# Swaps at the interface of a minibinder for an anti-sigma factor antagonist

The target is an anti-sigma factor antagonist from Pseudonocardia, possibly a single domain of it.

Target sequence: MTGPGVLTLSWSHPEDGDATVGMTGDLDYATADRLLAEVIAEAAVPGTERIVLDCAELVFCDSHGLAVLLMIRRRTAAAGVDLALDNRPARLDRLLAITGTAELLTGAVPQARSQS

Starting binder design, a minibinder: SSKREAAEYANYANAALILMKEGVISDKNIFKLIKELFDNDQYKHAKKIYKKLSKEQKKTFLKEYPKFKKYIKEAQQ

Co-folded model of the target and the binder:
């Protein structure tokens, strides 16, 4: 039985020390804790230096999903693991911009549409 | 306004309340969100966030966004 929040996670390791998880679907109260658990486990793998959350197929992120992204940021930083959020859809970028969390999660300047 | 837009604004407001409780959202971004909610007729959400502001934050916000000041005065009447 599929619930209203469905998230499919697809891991790959394109380079030594890099791990990428493709997120397809919804990051919300029903799904976000599973992403957290999998990322924490990956960050604990010896040799992991960087984790990329590939957001290309992310449809929706609710307030709990955002809180979990911030928790992921804190936990990977504590583990000495870099975090990137790649291929963010406009919908996610708007959530990050409005809440002022873009710089924390991406390292980008949140108030300009473009950076020079 | 569409059903999707209303759900998005509710999501933004809920996110802001969580982040304010955790102390991880700046005044600039809180104020920007209240302005956006108010300008898009999301008055209940805008008021809810505004009420969570400190006295000093309220003072600064009302100076920067006088439209909301008129709204608050009229709501008291």
């Amino acid at each position: 039985m599929t619930g209203p929040g469905v998230l499919t996670l697809s891991w790959s390791h394109p380079e030594d020390g890099d791990a990428t998880v493709g997120m397809t679907g919804d990051l919300d109260y029903a799904t976000a804790d599973r992403l957290l658990a999998e990322v924490i486990a990956e960050a604990a793998v010896p040799g992991t230096e960087r984790i990329v959350l590939d957001c290309a197929e992310l449809v929706f992120c609710d307030s709990h999903g955002l809180a979990v992204l911030l928790m992921i940021r804190r936990r990977t930083a504590a583990a000495g693991v870099d975090l990137a959020l790649d291929n963010r859809p406009a919908r996610l970028d708007r959530l990050l911009a409005i809440t002022g969390t873009a710089e924390l999660l991406t390292g980008a300047v949140p108030q300009a549409r473009s950076q020079s | 306004s569409s059903k999707r837009e209303a759900a998005e604004y509710a999501n933004y407001a809920n996110a802001a309340l969580i982040l304010m409780k955790e102390g991880v959202i700046s005044d600039k971004n809180i104020f920007k969100l209240i302005k956006e909610l108010f300008d898009n007729d999301q008055y209940k959400h805008a008021k809810k966030i505004y009420k969570k502001l400190s006295k000093e934050q309220k003072k600064t916000f009302l100076k920067e966004y006088p439209k909301f000041k008129k709204y608050i005065k009229e709501a008291q009447q």

Every structure and every effect described here was computed by a structure prediction model, and none has been confirmed by experiment.

1. The first template was the starting design, and the mutant carried two swaps in binder helix 1, E8->W and A15->T. It was less likely to bind, by the model. In the template, E8 lay against the target's R91 and formed a salt bridge with it, while A15 sat against the target's S63. Neither new side chain was placed reliably. Tryptophan has no charge to offer R91, which probably hurt, but the two swaps were not separated. The starting design remained the template.

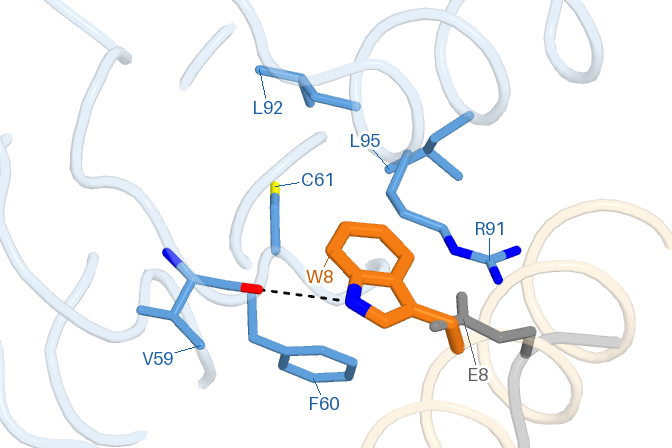
Close-up of E8->W, with the old side chain in gray, the new one in orange and target residues, including F60, R91 and L95, in blue. Throughout, dashed lines are the polar contacts of just the one model drawn; the text goes by what most predictions agree on, which may be fewer bonds.

2. The next mutant had one swap, Y12->E, in the middle of binder helix 1. Predicted affinity decreased. Y12 had rested on the target's R94, L95 and I98, a patch with one charged and two greasy residues. The model found no dependable position for E12. Glutamate could in principle attract R94, but it is a poor match for L95 and I98, which may be why the exchange failed. The template was unchanged.

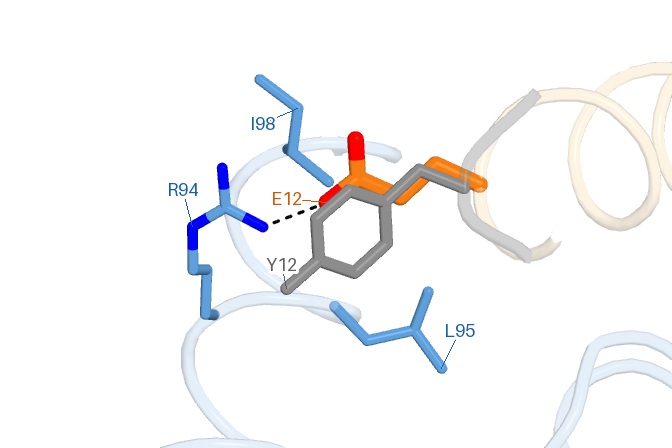
Close-up of Y12->E beside target residues R94, L95 and I98.

3. Two swaps came together here: N11->Y in helix 1 and I25->H in the loop that follows it. Computed binding went down sharply. N11 had touched the target's F60 and D62, and its side chain had hydrogen-bonded to the backbone of C61 and S63. I25 had covered the target's T99. Both sets of contacts lost their definition in the mutant. Tyrosine is much bulkier than asparagine and lacks its amide, a likely handicap at position 11, though the share owed to H25 is unknown. The starting design was kept.

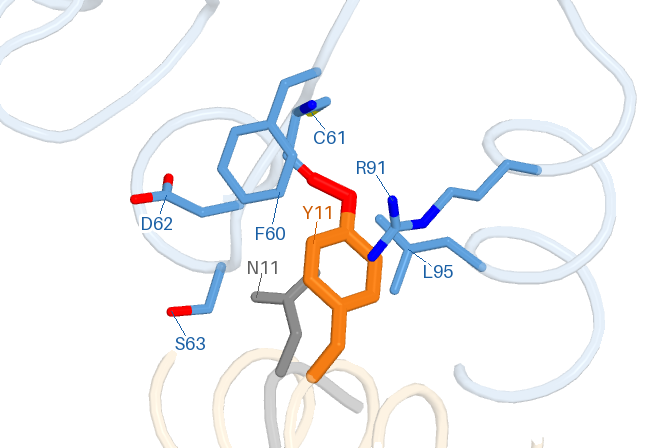
Close-up of N11->Y near target residues F60, C61, D62 and S63.

4. I25->L exchanged one greasy loop residue for another of the same size. Even so, the mutant was less likely to bind, by the model. I25 had sat against the target's T99, and L25 could not be placed there with any certainty. The two side chains differ only in where they branch, so shape may matter at this spot, but the contacts do not show how. The template stayed as it was.

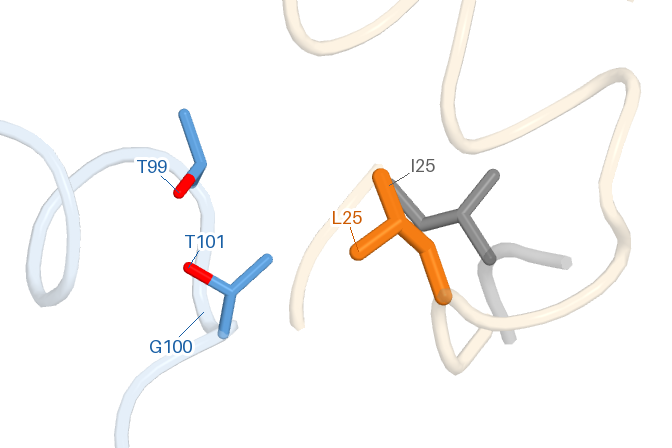
Close-up of I25->L near target residues T99, G100 and T101.

5. This mutant combined N29->Y, at the start of binder helix 2, with H45->S in helix 3. Predicted affinity increased. N29 had met only the target's G100, whereas Y29 reached both G100 and T99. Position 45 had no steady contact with the target before or after. The larger aromatic ring offers more surface to this loop, a plausible source of the gain, although H45->S was never tested alone. Both swaps were carried forward in the new template.

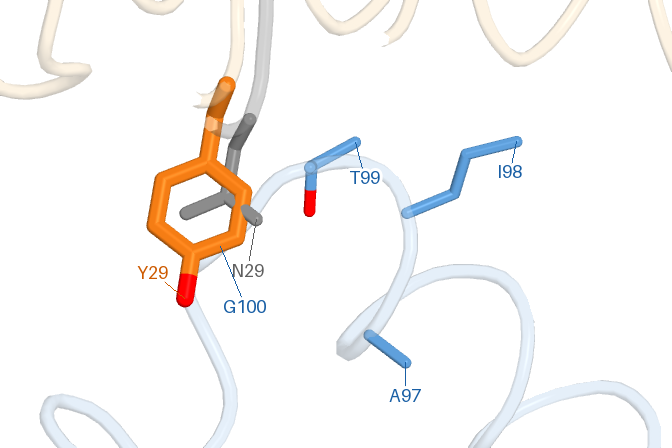
Close-up of N29->Y near target residues I98, T99 and G100.

6. Y12->N and A15->G, both in helix 1, were made on the new template. The mutant was far less likely to bind, by the model. Y12 had covered R94, L95 and I98 of the target, and A15 had touched its S63. Neither replacement settled into a reliable contact. Asparagine is smaller and more polar than tyrosine, so it probably leaves the greasy part of that patch exposed. Glycine may also have contributed, since it tends to loosen helices. The template did not change.

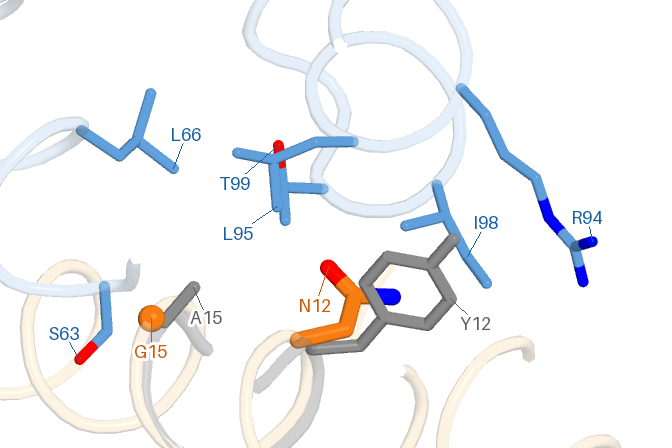
Close-up of Y12->N and A15->G, laid onto the earlier design's pose, near target residues S63, R94, L95 and I98.

7. Y29->H replaced the tyrosine gained at the start of helix 2 with a smaller, more polar ring. Computed binding went up again. H29 touched the same two target residues as Y29 had, T99 and G100, so the listed contacts do not explain the improvement. What can be said is that an aromatic ring was retained and that its smaller size did no harm. H29 entered the template.

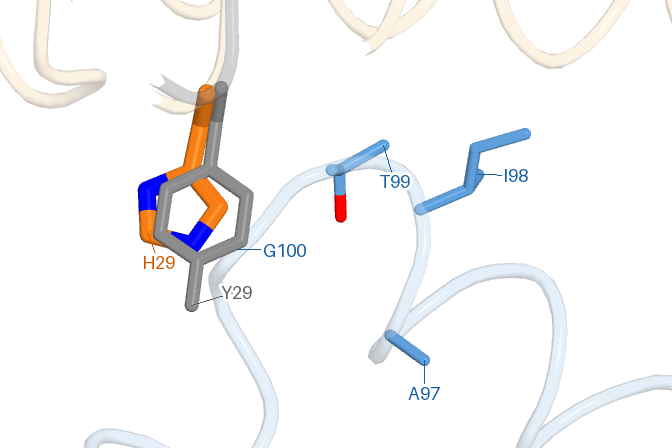
Close-up of Y29->H near target residues I98, T99 and G100.

8. Neighboring residues in helix 1 were swapped together, N11->Y and Y12->F. Predicted affinity decreased greatly. N11 had been hydrogen-bonded to the backbone of the target's C61 and S63, and Y12 now had a hydrogen bond to R94 as well as its contacts with L95 and I98. The mutant held neither residue in a clear position. Phenylalanine keeps the ring but loses the hydroxyl, and Y11 loses the amide, so missing polar groups are a reasonable suspect. The pair cannot be divided, and the template was retained.

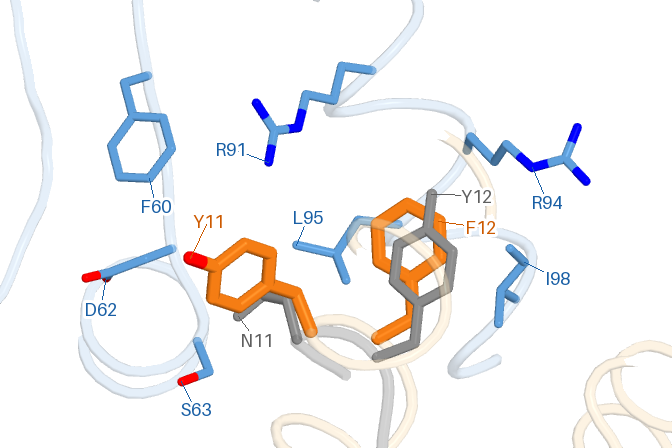
Close-up of N11->Y and Y12->F near target residues F60, D62, S63, R94 and L95.

9. N14->S in helix 1 was paired with I25->Q in the loop. By the model, the mutant was much less likely to bind. Position 14 only grazed the target's S63, with either residue. At position 25, the greasy contact with T99 gave way to a hydrogen bond from Q25 to the T99 backbone. That new bond evidently did not rescue the mutant, perhaps because a polar chain gives up the greasy cover isoleucine supplied. The previous template stood.

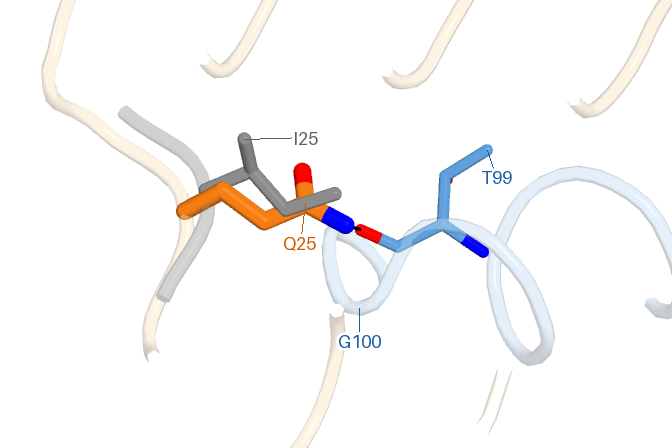
Close-up of I25->Q near target residues T99 and G100.

10. L19->Y, late in helix 1, was joined by E36->N in helix 2. Computed binding fell a long way. L19 had nestled against the target's L70 and T99, while E36 had formed a salt bridge with R94 and touched I98. No trustworthy contact was modelled for either new residue. Asparagine cannot supply the negative charge that paired with R94, and tyrosine may be too large for the space leucine filled. Either loss could dominate. The template was not replaced.

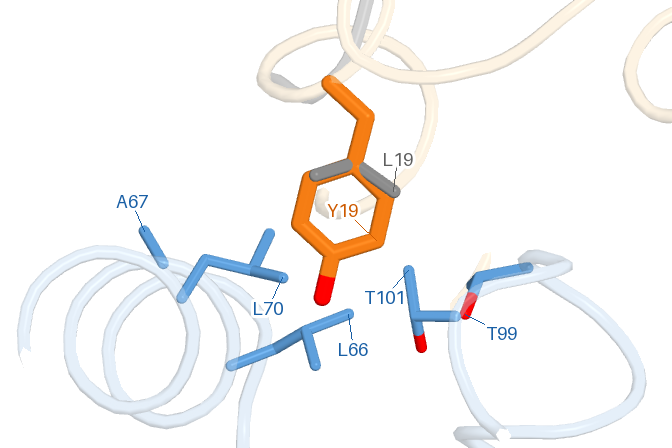
Close-up of L19->Y, laid onto the earlier design's pose, near target residues L66, L70 and T99.

11. E8->K and Y9->G altered adjacent residues near the start of helix 1. The outcome was a large drop in predicted affinity. E8 had its salt bridge with the target's R91, and Y9 had a hydrogen bond to R94. Lysine puts a positive charge where a negative one had faced an arginine, so repulsion is the likeliest problem there, while glycine has no side chain with which to reach R94. Their separate costs are unknown. The template held.

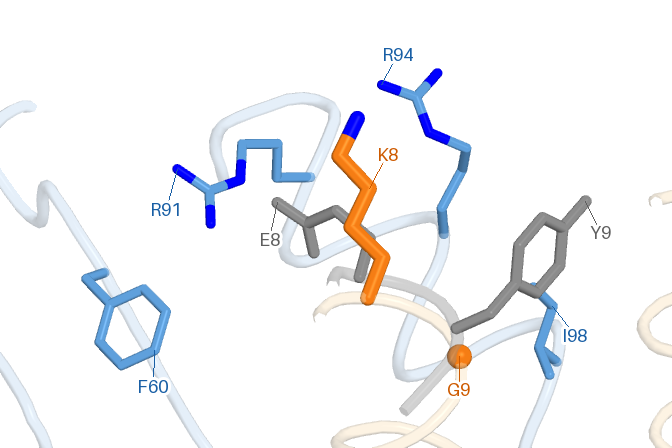
Close-up of E8->K and Y9->G near target residues F60, R91, R94 and I98.

12. Y12->E was made once more, this time on the improved template and again alone. The mutant was far less likely to bind, by the model. Y12 had its hydrogen bond to R94 and its contacts with L95 and I98, and E12 found no stable place among them. As before, a charged side chain seems unsuited to the greasy half of this patch. Tyrosine stayed in the template.

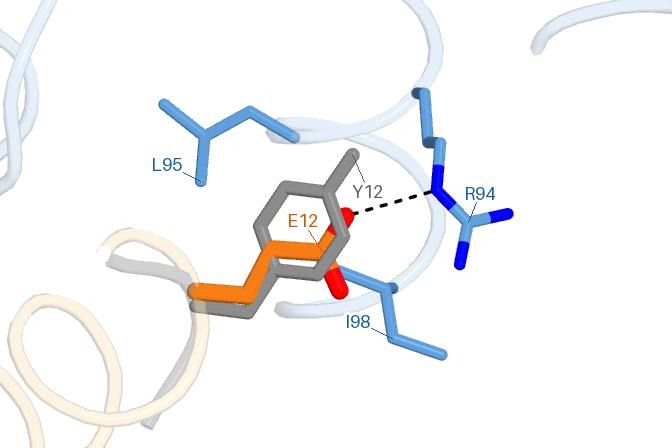
Close-up of Y12->E, made on the later template, near target residues R94, L95 and I98.

13. I18->V trimmed a greasy residue in helix 1, and D39->E lengthened an acidic one in helix 2. Predicted affinity increased. V18 still sat against the target's S63, and position 39 made no steady contact in either form. Elsewhere, the binder's L19 gained contact with L66, while N11 lost its hydrogen bond to the S63 backbone. A slimmer residue at 18 may let the helix sit a little differently, but the pair was not separated. Both swaps joined the template.

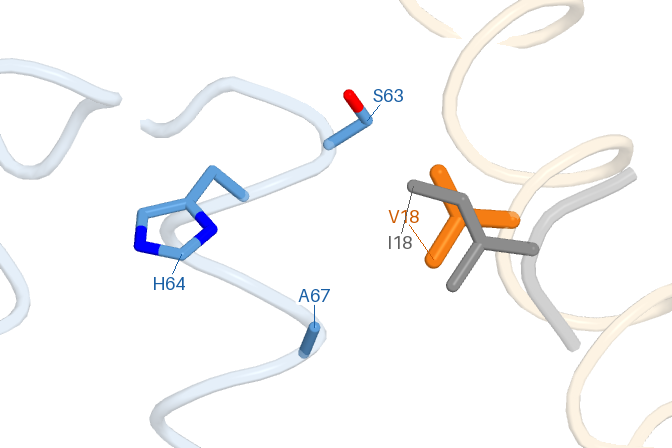
Close-up of I18->V near target residues S63, H64 and A67.

14. Two helix 1 residues facing the target's arginines were swapped, E8->R and Y12->F. Computed binding went down steeply. E8 had been in a salt bridge with R91, and Y12 had covered R94, L95 and I98. Neither R8 nor F12 was confidently positioned. Setting an arginine near R91 brings two positive charges together, a probable penalty, and the loss of tyrosine's hydroxyl may have added to it. The template was left alone.

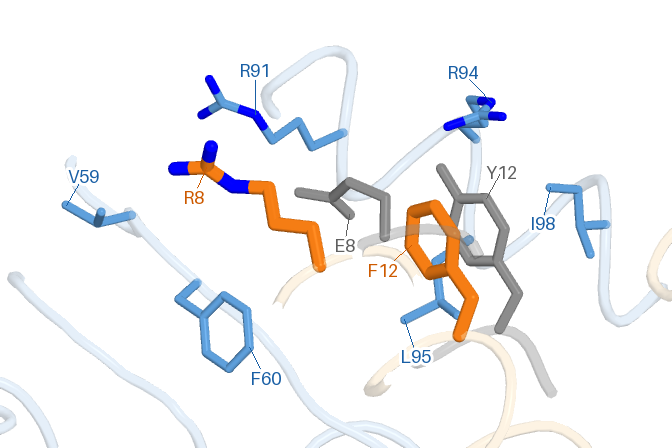
Close-up of E8->R and Y12->F near target residues F60, R91, R94, L95 and I98.

15. L19->A cut a large greasy side chain in helix 1 down to a methyl group. The mutant was more likely to bind, by the model. L19 had touched L66 and T99, whereas A19 only skimmed T99 and T101. Around it, N11 regained its hydrogen bond to the S63 backbone, V18 reached A67 and E22 met L70, though E8 lost some contact with R91 and H29 let go of T99. Less bulk at 19 may have let its neighbors settle closer. A19 entered the template.

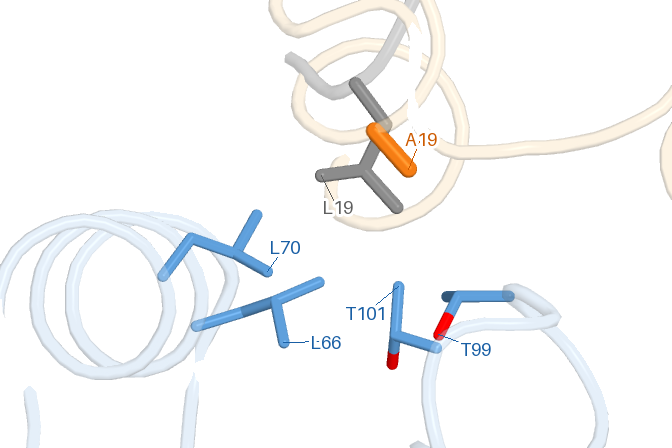
Close-up of L19->A near target residues L66, L70, T99 and T101.

16. N11->R and A19->V were both placed in helix 1. Predicted affinity dropped heavily. R11 still touched the target's F60 and D62, but the hydrogen bonds to the C61 and S63 backbone were gone and its positive charge lay near R91. V19 made more contact than A19, meeting L66, T99 and T101. Charge repulsion at position 11 is the likelier culprit, yet V19 cannot be cleared. The template persisted.

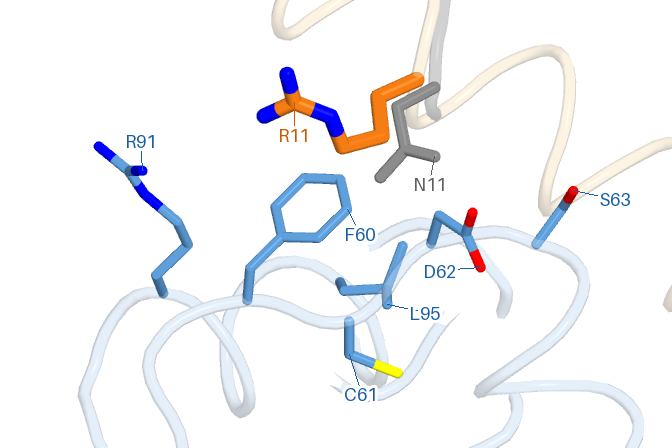
Close-up of N11->R near target residues F60, C61, D62, S63 and R91.

17. F38->L exchanged an aromatic residue for a smaller greasy one in helix 2. Computed binding was essentially unchanged. Neither F38 nor L38 had a steady contact with the target, which fits the flat result. The template kept F38.

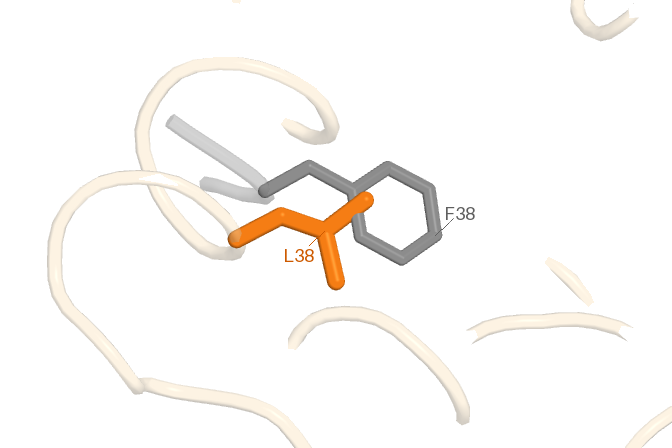
Close-up of F38->L, where no target residue is close enough to be drawn.

The best design overall was therefore the L19->A mutant of paragraph 15. It differs from the starting design by I18->V, L19->A, N29->H, D39->E and H45->S, and its predicted affinity is far higher.

Best design: SSKREAAEYANYANAALVAMKEGVISDKHIFKLIKELFENDQYKSAKKIYKKLSKEQKKTFLKEYPKFKKYIKEAQQ

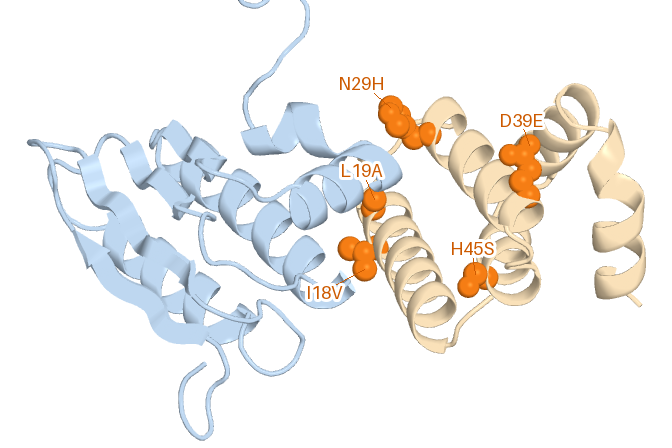
The whole final complex, with the target in pale blue, the binder in pale orange and the side chains that differ from the start shown as orange spheres.

What this target wants, so far as the predictions favor it, is a binder helix that matches a surface of mixed character. Near the target's R91, position 8 should be acidic: tryptophan, lysine and arginine all accompanied losses, though always beside a second swap. Position 11 suits a compact amide that can hydrogen-bond to the backbone of C61 and S63. Tyrosine and arginine there went with large losses, again never alone.

Position 12 gives the firmest lesson. Tyrosine serves R94, L95 and I98 together, and glutamate by itself failed twice. Asparagine and phenylalanine also did badly, but in company. Isoleucine is favored at position 25, beside T99, since even leucine alone was worse.

Small residues are favored where the helix runs close to the target. Alanine at 19 improved on leucine by itself, and valine at 18 came with a gain. At position 29, near G100, an aromatic ring is preferred to asparagine, with histidine ahead of tyrosine. In the best design, E22 also forms a salt bridge with R74, and V24 lies against L70 and L104, but neither position was varied.

The things to avoid are positive charge near R91, loss of the tyrosine at 12, and bulk added for its own sake, because more contact did not always mean stronger predicted binding. Residues that never touch the target, such as F38, offer little to gain at the interface.